# Side-chain swaps in a nanobody against a WXG100 protein

The target is a WXG100 family type VII secretion target from Mycobacteroides: MIGTMTEIQWDMEAMRQTASILEGRADALRTKGASESGIATLVVTDITALAGRWRGPMADEITKHAEKISQAGSVSAETLDKLVAVYRSTADECDATEQQNGGFFV

The starting binder is a nanobody: EVQLQASGGGLVQAGGSLRLSCAASRSISSFLRMGWYRQAPGKQRELVASILLFGFTNYPDSVKGRFAISRDNAENTVYLQMNSLKPEDTAVYYCNTKDFGGREFWGQGTQVTVSS

The predicted pose of the binder on its target:
């Protein structure tokens, strides 16, 4: 079944919202004395919740992010910065690809 | 600073396959995003495939199911496997990378020509 415009837009917004949450977690590591192990627990929860909102290969990739952090038992601010950039770029590229396909405006 | 060398283009019959390669002068695991674009004469450059750090891939509908992007971090190379080629796939293909600072780097183009 092909997703509706609203479903595609909602998924991208959930990914952007998660990126903003992870950005705040990185700030907590840098400026608020949070521990990498304490933040890792929170980040695993955040990413697992995001994975539950997706289907198919994208959900599988998001789940892998949470699994790697859980296995490591810690996460650095630098790793969170990279995840934020990846999640934001993924959402932006989905928007750009949909514009290139012309599906939502035509 | 970052050099990208694209290769593997050529002339192929419709229904055929080609594999493009893009070799980078720096570790590709340091980039946020790598991708392939194409531009046919008189048309705007369009995305063909992208791959992000952590394995996310993206394709427009025009090539989905026919093209596959992949990377080999040990060889610092990104590939585009193009199957079931059509005359409308005829274009100059460019590889591109974006780092985490937002800087983009472009390779020289490689011509792909699909004859009917």
């Amino acid at each position: 079944m092909i997703g509706t415009m609203t479903e595609i837009q909602w998924d991208m917004e959930a990914m952007r919202q998660t990126a903003s949450i992870l950005e705040g977690r990185a700030d907590a590591l840098r400026t608020k004395g949070a521990s990498e192990s304490g933040i890792a627990t929170l980040v695993v929860t955040d990413i697992t919740a995001l994975a539950g909102r997706w289907r198919g290969p994208m959900a599988d990739e998001i789940t892998k992010h949470a699994e790697k952090i859980s296995q490591a038992g810690s996460v650095s601010a630098e790793t969170l910065d990279k995840l934020v950039a990846v999640y934001r770029s993924t959402a932006d590229e989905c928007d750009a690809t949909e514009q290139q396909n012309g599906g939502f405006f035509v | 600073e970052v050099q990208l060398q694209a290769s593997g283009g050529g002339l192929v019959q419709a229904g055929g396959s080609l594999r493009l390669s893009c070799a980078a002068s720096r570790s590709i695991s340091s980039f946020l995003r790598m991708g392939w674009y194409r531009q046919a004469p008189g048309k705007q450059r369009e995305l063909v495939a992208s791959i992000l750090l952590f394995g996310f891939t993206n394709y427009p509908d025009s090539v989905k199911g026919r093209f596959a992007i992949s990377r080999d971090n040990a060889e610092n190379t990104v590939y585009l496997q193009m199957n079931s080629l059509k005359p409308e796939d005829t274009a100059v293909y460019y590889c591109n990378t974006k780092d985490f600072g937002g800087r983009e780097f472009w390779g020289q183009g490689t011509q792909v020509t699909v004859s009917s």

The site is mostly helical. Target Met15, Met58, Ile62, Leu83 and Val86 offer a hydrophobic surface, where binder Phe54 and Phe56 settle from CDR2, the second binding loop. Binder Leu32 in CDR1 and Phe100 in CDR3 cover the area around target Ala85. The site's polar portion includes target Glu93, Thr97 and Asn101, which engage binder Arg33, Ser50, Asn58 and Asp61.

All complexes here are modeled, and every binding outcome is a prediction rather than a measurement. Numbering runs sequentially along each chain and follows no antibody scheme. Each mutant is compared with its parent, the best design up to that point.

## 1. Phenylalanine 56 to leucine, threonine 57 to tryptophan

Predicted binding is reduced by these CDR2 swaps. In the parent, Phe56 lies against target Met15, Met58, Glu61, Ile62, Val86 and Thr90, while binder Thr57 makes no lasting contact. The mutant trades a broad ring for a smaller branched chain and adds bulk next door. It has no reliable modeled position on the target, and neither swap can be singled out. The parent stays.

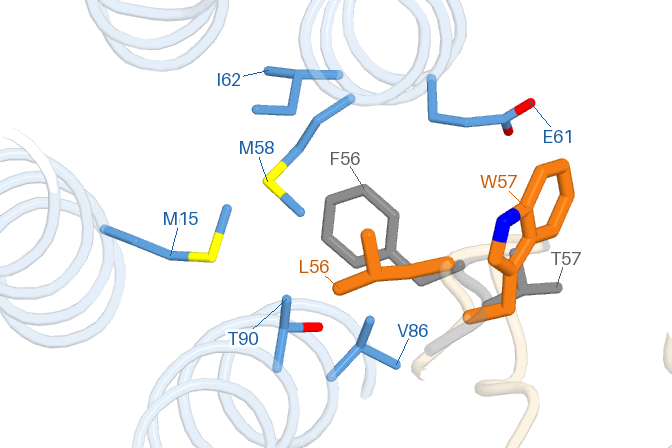
Phenylalanine 56 to leucine and threonine 57 to tryptophan are overlaid on the parent's pose, with old side chains gray, new ones orange, and target residues including Met58 and Val86 blue. In every panel, a dashed line is a polar contact in that particular model; the text follows the consensus of the predictions, so the two can differ.

## 2. Leucine 32 to glycine, phenylalanine 100 to leucine

This pair is expected to reduce affinity. The parent's Leu32 touches target Ala85 and Val86, and its Phe100 touches target Lys82 and Ala85. Both swaps remove nonpolar surface, which may leave this patch poorly covered, although the mutant's placement is uncertain. Neither is kept.

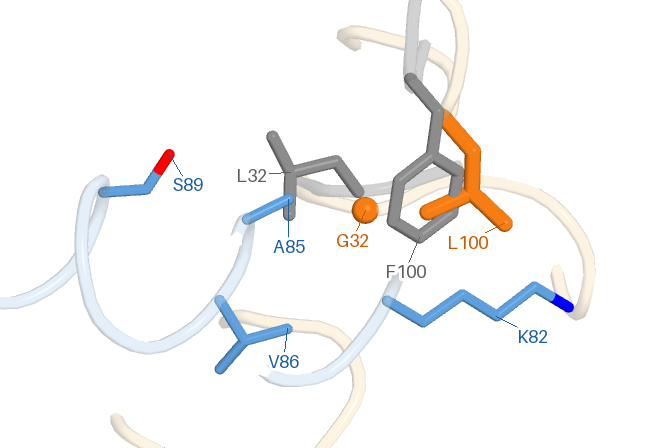
Leucine 32 to glycine and phenylalanine 100 to leucine appear on the parent's pose beside target Lys82, Ala85 and Val86.

## 3. Phenylalanine 54 to asparagine, glycine 55 to asparagine

Predicted binding is weaker, so the starting design remains the parent. Binder Phe54 rests on target His65, Lys82, Leu83 and Val86, whereas binder Gly55 only grazes target Glu61. No dependable complex emerges for the mutant. A small polar amide is probably a poor substitute for a ring here, though the added side chain at 55 may also matter.

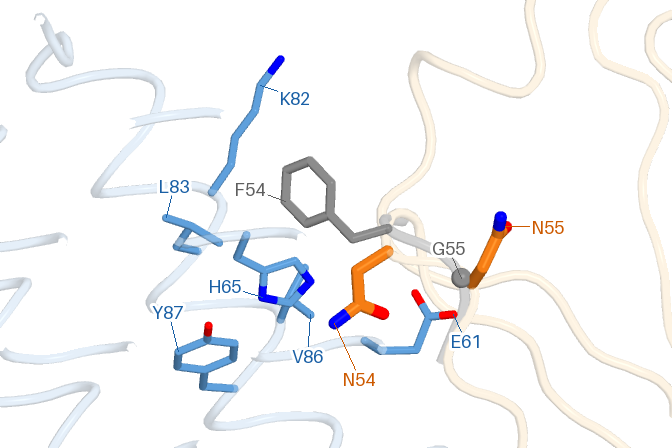
The asparagine swaps at 54 and 55 are superimposed on the parent's pose near target Glu61, His65 and Leu83.

## 4. Phenylalanine 31 to leucine, phenylalanine 54 to tyrosine

Predicted binding is improved, and this mutant becomes the parent. Binder Tyr54 keeps the ring's contacts with target His65, Leu83 and Val86, though not Lys82. Tyrosine preserves aromatic packing and adds a hydroxyl, but no new hydrogen bond appears. Binder position 31, in CDR1, has no consistent target contact before or after. The contacts do not explain the gain, and either swap could contribute.

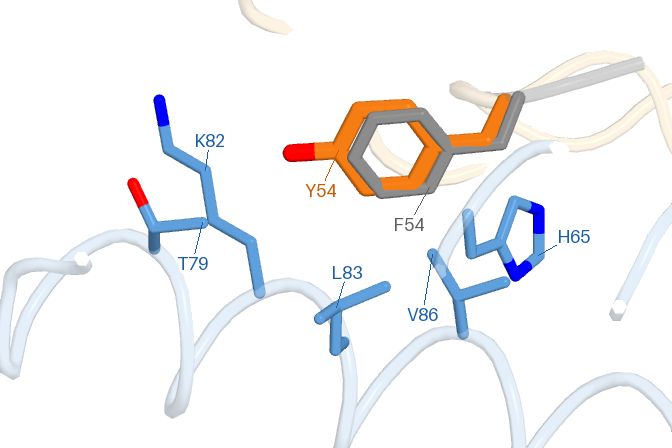
Phenylalanine 54 to tyrosine is shown with target His65, Lys82, Leu83 and Val86.

## 5. Glycine 55 to glutamine, phenylalanine 56 to leucine

Predicted binding is much weaker, and both swaps are dropped. In this parent, Phe56 meets target Met58, Glu61 and Thr90, and binder Gly55 brushes the same glutamate. Replacing flexible glycine with a long side chain while shrinking its neighbor may unsettle CDR2, but the mutant cannot be placed well enough to tell.

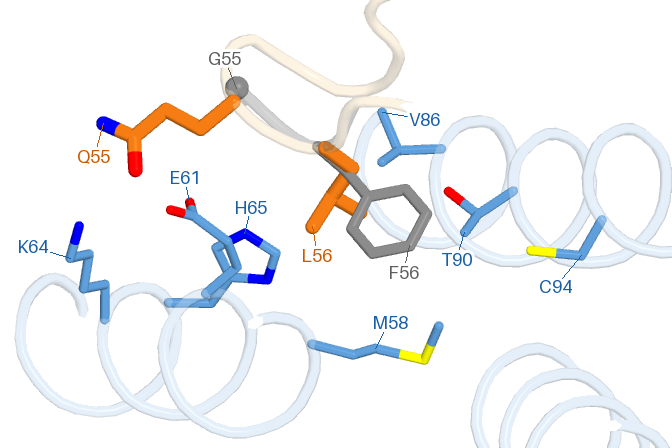
Glycine 55 to glutamine and phenylalanine 56 to leucine are laid over the parent's pose near target Met58, Glu61 and Thr90.

## 6. Tyrosine 54 to phenylalanine, phenylalanine 56 to leucine

These swaps are expected to reduce affinity sharply. The binder loses the hydroxyl from its ring near target His65, along with the entire ring facing target Met58 and Thr90. The new contacts are unresolved. Since Phe54 packs well in the starting design, the loss may reflect Leu56 in this particular loop, or the combination. The parent is retained.

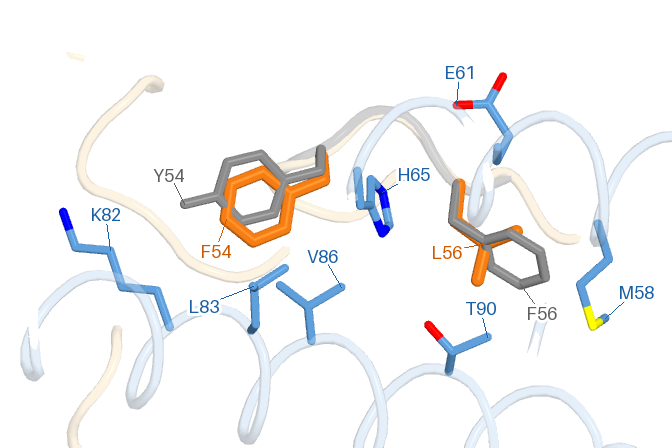
Tyrosine 54 to phenylalanine and phenylalanine 56 to leucine sit on the parent's pose among target Met58, His65 and Val86.

## 7. Arginine 33 to asparagine, asparagine 58 to histidine

Predicted binding is reduced, and the parent stands. Binder Arg33 in CDR1 forms a salt bridge with target Glu93, where neutral Asn33 offers only a hydrogen bond. Binder His58 preserves the hydrogen bonds to target Thr97 and the Glu93 backbone, and adds packing on those residues and Cys94. Elsewhere, binder Asp61 loses its backbone hydrogen bond to target Asn101. The lost charge pairing and hydrogen bond plausibly outweigh the extra packing.

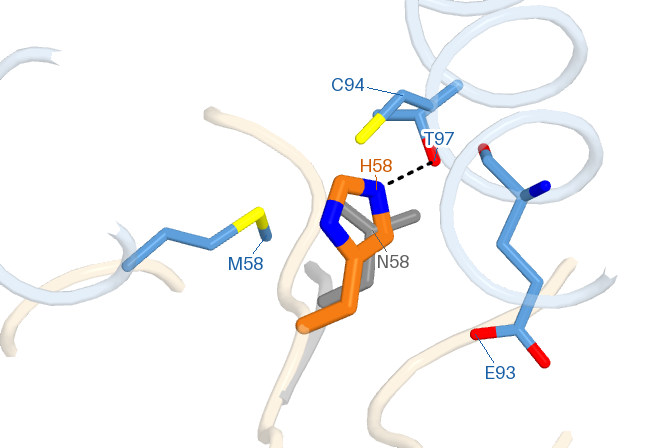
Asparagine 58 to histidine is shown beside target Glu93, Cys94 and Thr97.

## 8. Tyrosine 54 to glycine, phenylalanine 100 to tyrosine

Predicted binding is greatly reduced. Glycine removes the ring covering target His65, Leu83 and Val86 and loosens the backbone, while binder Tyr100 brings a hydroxyl toward target Lys82 and Ala85. The missing ring seems the likelier cause, but the swaps are not separated and the mutant's pose is uncertain. It is discarded.

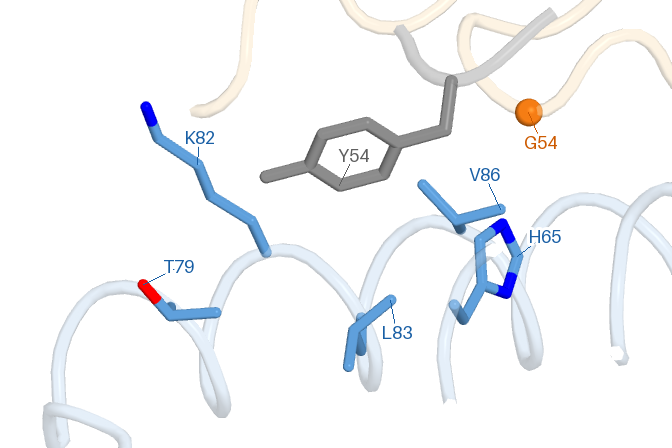
Tyrosine 54 to glycine is shown with target His65, Leu83 and Val86.

## 9. Tyrosine 59 to serine, phenylalanine 100 to glutamate

A large loss of affinity is expected, so the parent is kept. Binder Tyr59 in CDR2 only skims target Thr97, while binder Phe100 leans on target Lys82 and Ala85. Glutamate might seem a natural partner for lysine, yet no convincing complex forms. Lysine also has a hydrocarbon stem, which may favor a nonpolar neighbor, and Tyr59 could be supporting the nanobody's own structure.

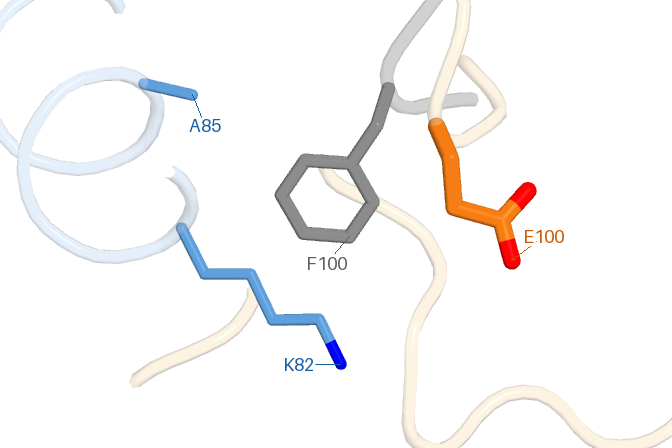
Phenylalanine 100 to glutamate is overlaid on the parent's pose beside target Lys82 and Ala85.

## 10. Asparagine 58 to lysine, phenylalanine 100 to tyrosine

Here predicted binding is far weaker. Binder Asn58 hydrogen-bonds to target Thr97 and the Glu93 backbone. Lysine is longer, charged and unable to accept hydrogen bonds, so it may not suit that arrangement. Without a trustworthy pose, its effect cannot be separated from the hydroxyl added near target Ala85. Neither swap carries forward.

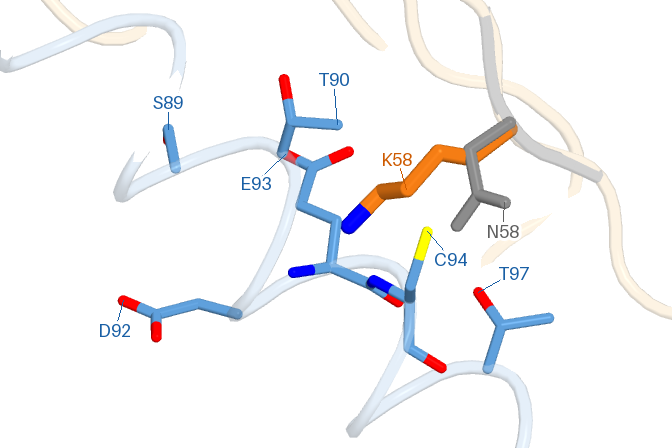
Asparagine 58 to lysine appears on the parent's pose near target Glu93, Cys94 and Thr97.

## 11. Leucine 32 to serine, tyrosine 54 to arginine

The mutant's predicted binding is strongly reduced, and it is set aside. Binder Leu32 and Tyr54 both touch target Val86, with target Ala85 and Leu83 alongside. A small hydroxyl group and a charged chain probably match this nonpolar surface poorly, though their actual placement is unresolved.

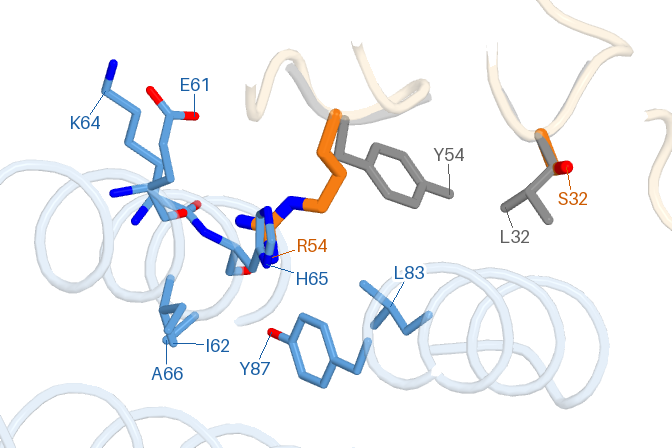
Leucine 32 to serine and tyrosine 54 to arginine are superimposed on the parent's pose with target Glu61, His65 and Leu83.

## 12. Leucine 52 to histidine, threonine 57 to tryptophan

Predicted binding is much stronger, making this the new parent. Binder Leu52 packs against target Val86, Ser89 and Thr90. Its replacement, His52, contacts target Ser89, Thr90 and Glu93 and hydrogen-bonds to Ser89, which a leucine side chain cannot do. Binder Trp57 reaches the target loop at Pro57 and Met58, where threonine has no stable contact.

Binder Leu47 also gains packing on target Glu93, while binder Asn58 loses its bond to that residue's backbone. Both swaps plausibly help, one by matching polarity and the other by covering nonpolar surface. Trp57 also occurs in mutant 1, so it does not guarantee a gain.

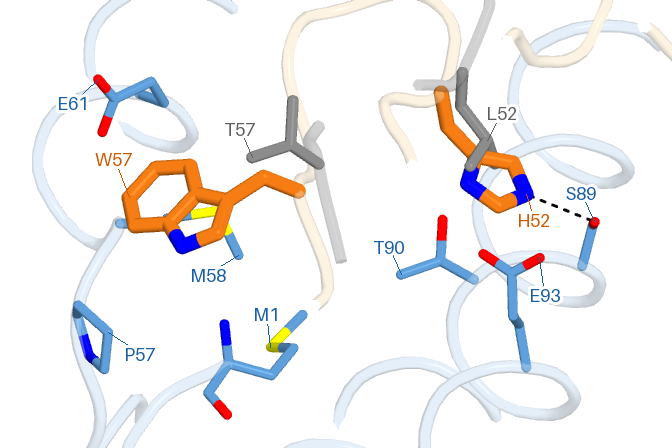
Leucine 52 to histidine and threonine 57 to tryptophan are shown with target Pro57, Met58, Ser89 and Thr90.

## 13. Arginine 33 to proline, phenylalanine 56 to tyrosine

Together these are expected to reduce affinity greatly. Proline cannot maintain the salt bridge to target Glu93 and constrains the CDR1 backbone. Binder Phe56 now nestles among target Met15, Met58, Ile62, Val86, Tyr87 and Thr90, where an added hydroxyl could be costly to bury. Either might explain why the mutant finds no clear binding position. The parent stays.

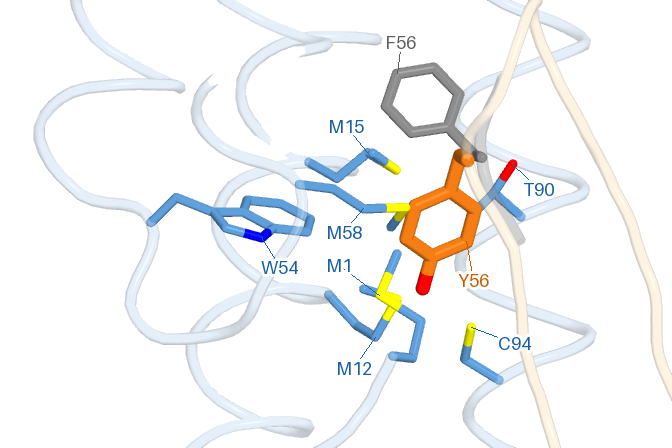
Phenylalanine 56 to tyrosine is laid over the parent's pose near target Met15, Met58 and Thr90.

## 14. Tyrosine 54 to phenylalanine, asparagine 58 to threonine

Predicted binding is far weaker, and the pair is dropped. Binder Asn58 touches target Cys94 and hydrogen-bonds to target Thr97, which shorter, branched threonine may fail to reach. Binder Phe54 could still cover target Leu83 and Val86, but no reliable pose confirms this. Both mutants that restore it fare badly, each with another swap present.

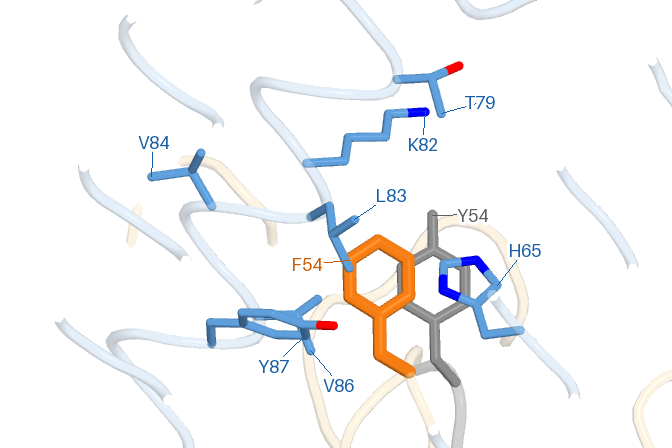
Tyrosine 54 to phenylalanine appears on the parent's pose beside target His65, Leu83 and Val86.

## 15. Serine 50 to threonine, asparagine 58 to tyrosine

Predicted binding is sharply reduced, leaving the parent in place. In CDR2, Thr50 keeps serine's hydrogen bond to target Glu93 and adds packing. Binder Tyr58 reaches target Ile8 and hydrogen-bonds to target Glu98 instead of Thr97. Binder His52 and Phe56 exchange some contacts for others, and binder Asp61 loses its backbone bond to target Asn101.

These mixed changes do not readily explain so large a loss. The same Asp61 bond disappears in mutant 7, suggesting that a ring at binder position 58 may displace this end of the interface.

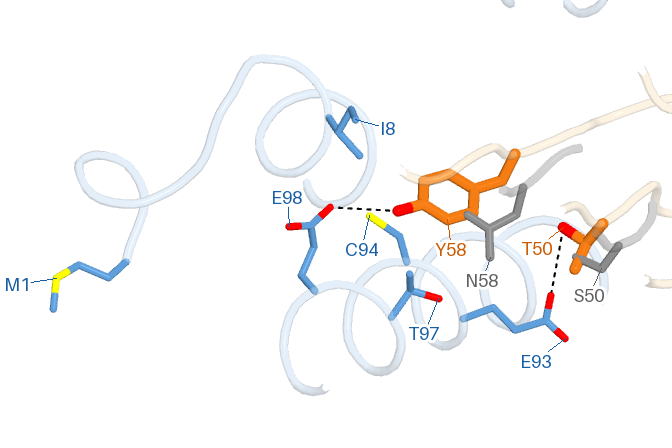
Serine 50 to threonine and asparagine 58 to tyrosine are shown with target Ile8, Glu93, Thr97 and Glu98.

## 16. Leucine 53 to glutamine, tryptophan 57 to isoleucine

These CDR2 swaps are expected to reduce affinity. Binder Leu53 rests against target Val86, which glutamine hardly reaches. Binder Trp57 covers target Pro57 and Met58, whereas isoleucine only grazes the methionine. Both positions lose packing, suggesting that reach matters as well as hydrophobicity. Neither swap is kept.

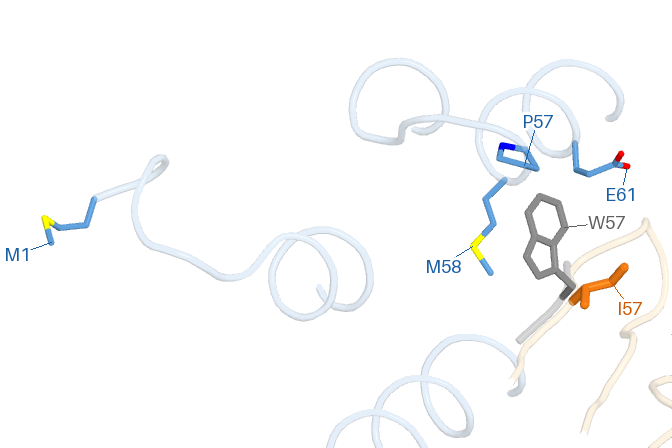
Tryptophan 57 to isoleucine is shown beside target Pro57 and Met58.

## 17. Glycine 55 to serine, phenylalanine 56 to leucine

Predicted binding is improved, and the mutant becomes the parent. Binder Leu56 keeps contact with target Met15, Met58, Tyr87 and Thr90, giving up Ile62 and Val86 but gaining His65. Binder Ser55 brushes target Glu61, where glycine brushes target Met58. Binder Tyr54 gains a backbone hydrogen bond to target His65 and packing on target Lys82, while binder Phe100 loses touch with target Val86.

Leu56 accompanies losses in mutants 1, 5 and 6. Here its neighbors include His52, Ser55 and Trp57, which together may let the loop settle differently. A swap's value can depend on its surroundings.

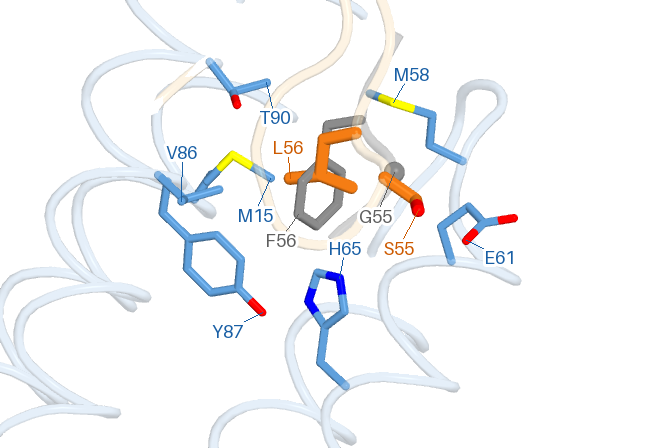
Glycine 55 to serine and phenylalanine 56 to leucine are shown with target Met15, Met58, His65 and Tyr87.

## 18. Serine 50 to glutamate, leucine 56 to proline

Predicted binding is greatly reduced, and the parent is retained. Binder Ser50 hydrogen-bonds to target Glu93, so glutamate would bring like charges together. Proline would restrict CDR2 and shorten the side chain that reaches target Met15 and Tyr87. Both explanations are inferences, since the mutant has no well-defined pose.

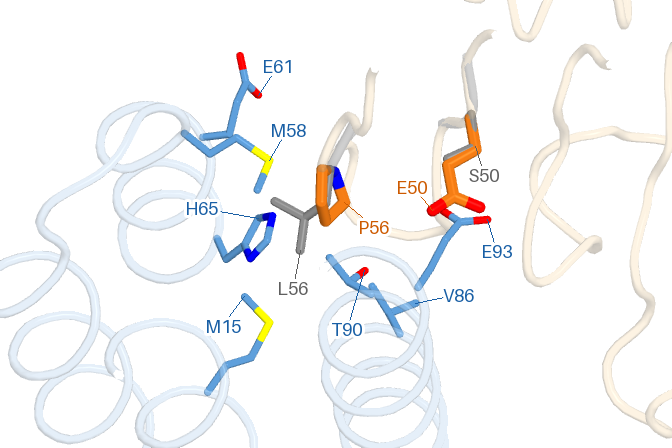
Serine 50 to glutamate and leucine 56 to proline are overlaid on the parent's pose near target Met15, Met58 and Glu93.

## The final design and what the target favors

The best design is mutant 17, with far stronger predicted binding than the start. It carries Leu31 and Tyr54 from mutant 4, His52 and Trp57 from mutant 12, and its own Ser55 and Leu56.

Its sequence is: EVQLQASGGGLVQAGGSLRLSCAASRSISSLLRMGWYRQAPGKQRELVASIHLYSLWNYPDSVKGRFAISRDNAENTVYLQMNSLKPEDTAVYYCNTKDFGGREFWGQGTQVTVSS

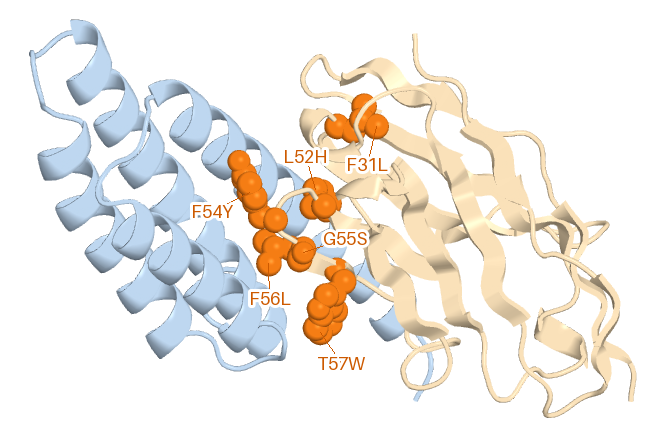
The whole final complex shows the target in pale blue and the binder in pale orange, with side chains that differ from the start as orange spheres.

The predictions favor an interface built around CDR2. The binder does best with tyrosine at 54 against target His65, Leu83 and Val86, a hydrophobic side chain at 56 against target Met15 and Met58, and a broad tryptophan at 57 over the target loop. Whether leucine suits position 56 appears to depend on the surrounding loop. Nonpolar binder residues at 32, 53 and 100 are favored around target Ala85 and Val86.

On the polar side, the predictions favor binder His52 for target Ser89 and Thr90, binder Arg33 and Ser50 for target Glu93, compact binder Asn58 for target Thr97, and the framework's Asp61 for target Asn101.

Because the swaps come in pairs, the cautions about single positions remain inferences. The predictions disfavor removing the ring at 54, putting small or charged residues on the nonpolar patch, replacing Asn58, introducing proline at 33 or 56, and leaving target Glu93 without its positive partner or facing another acid.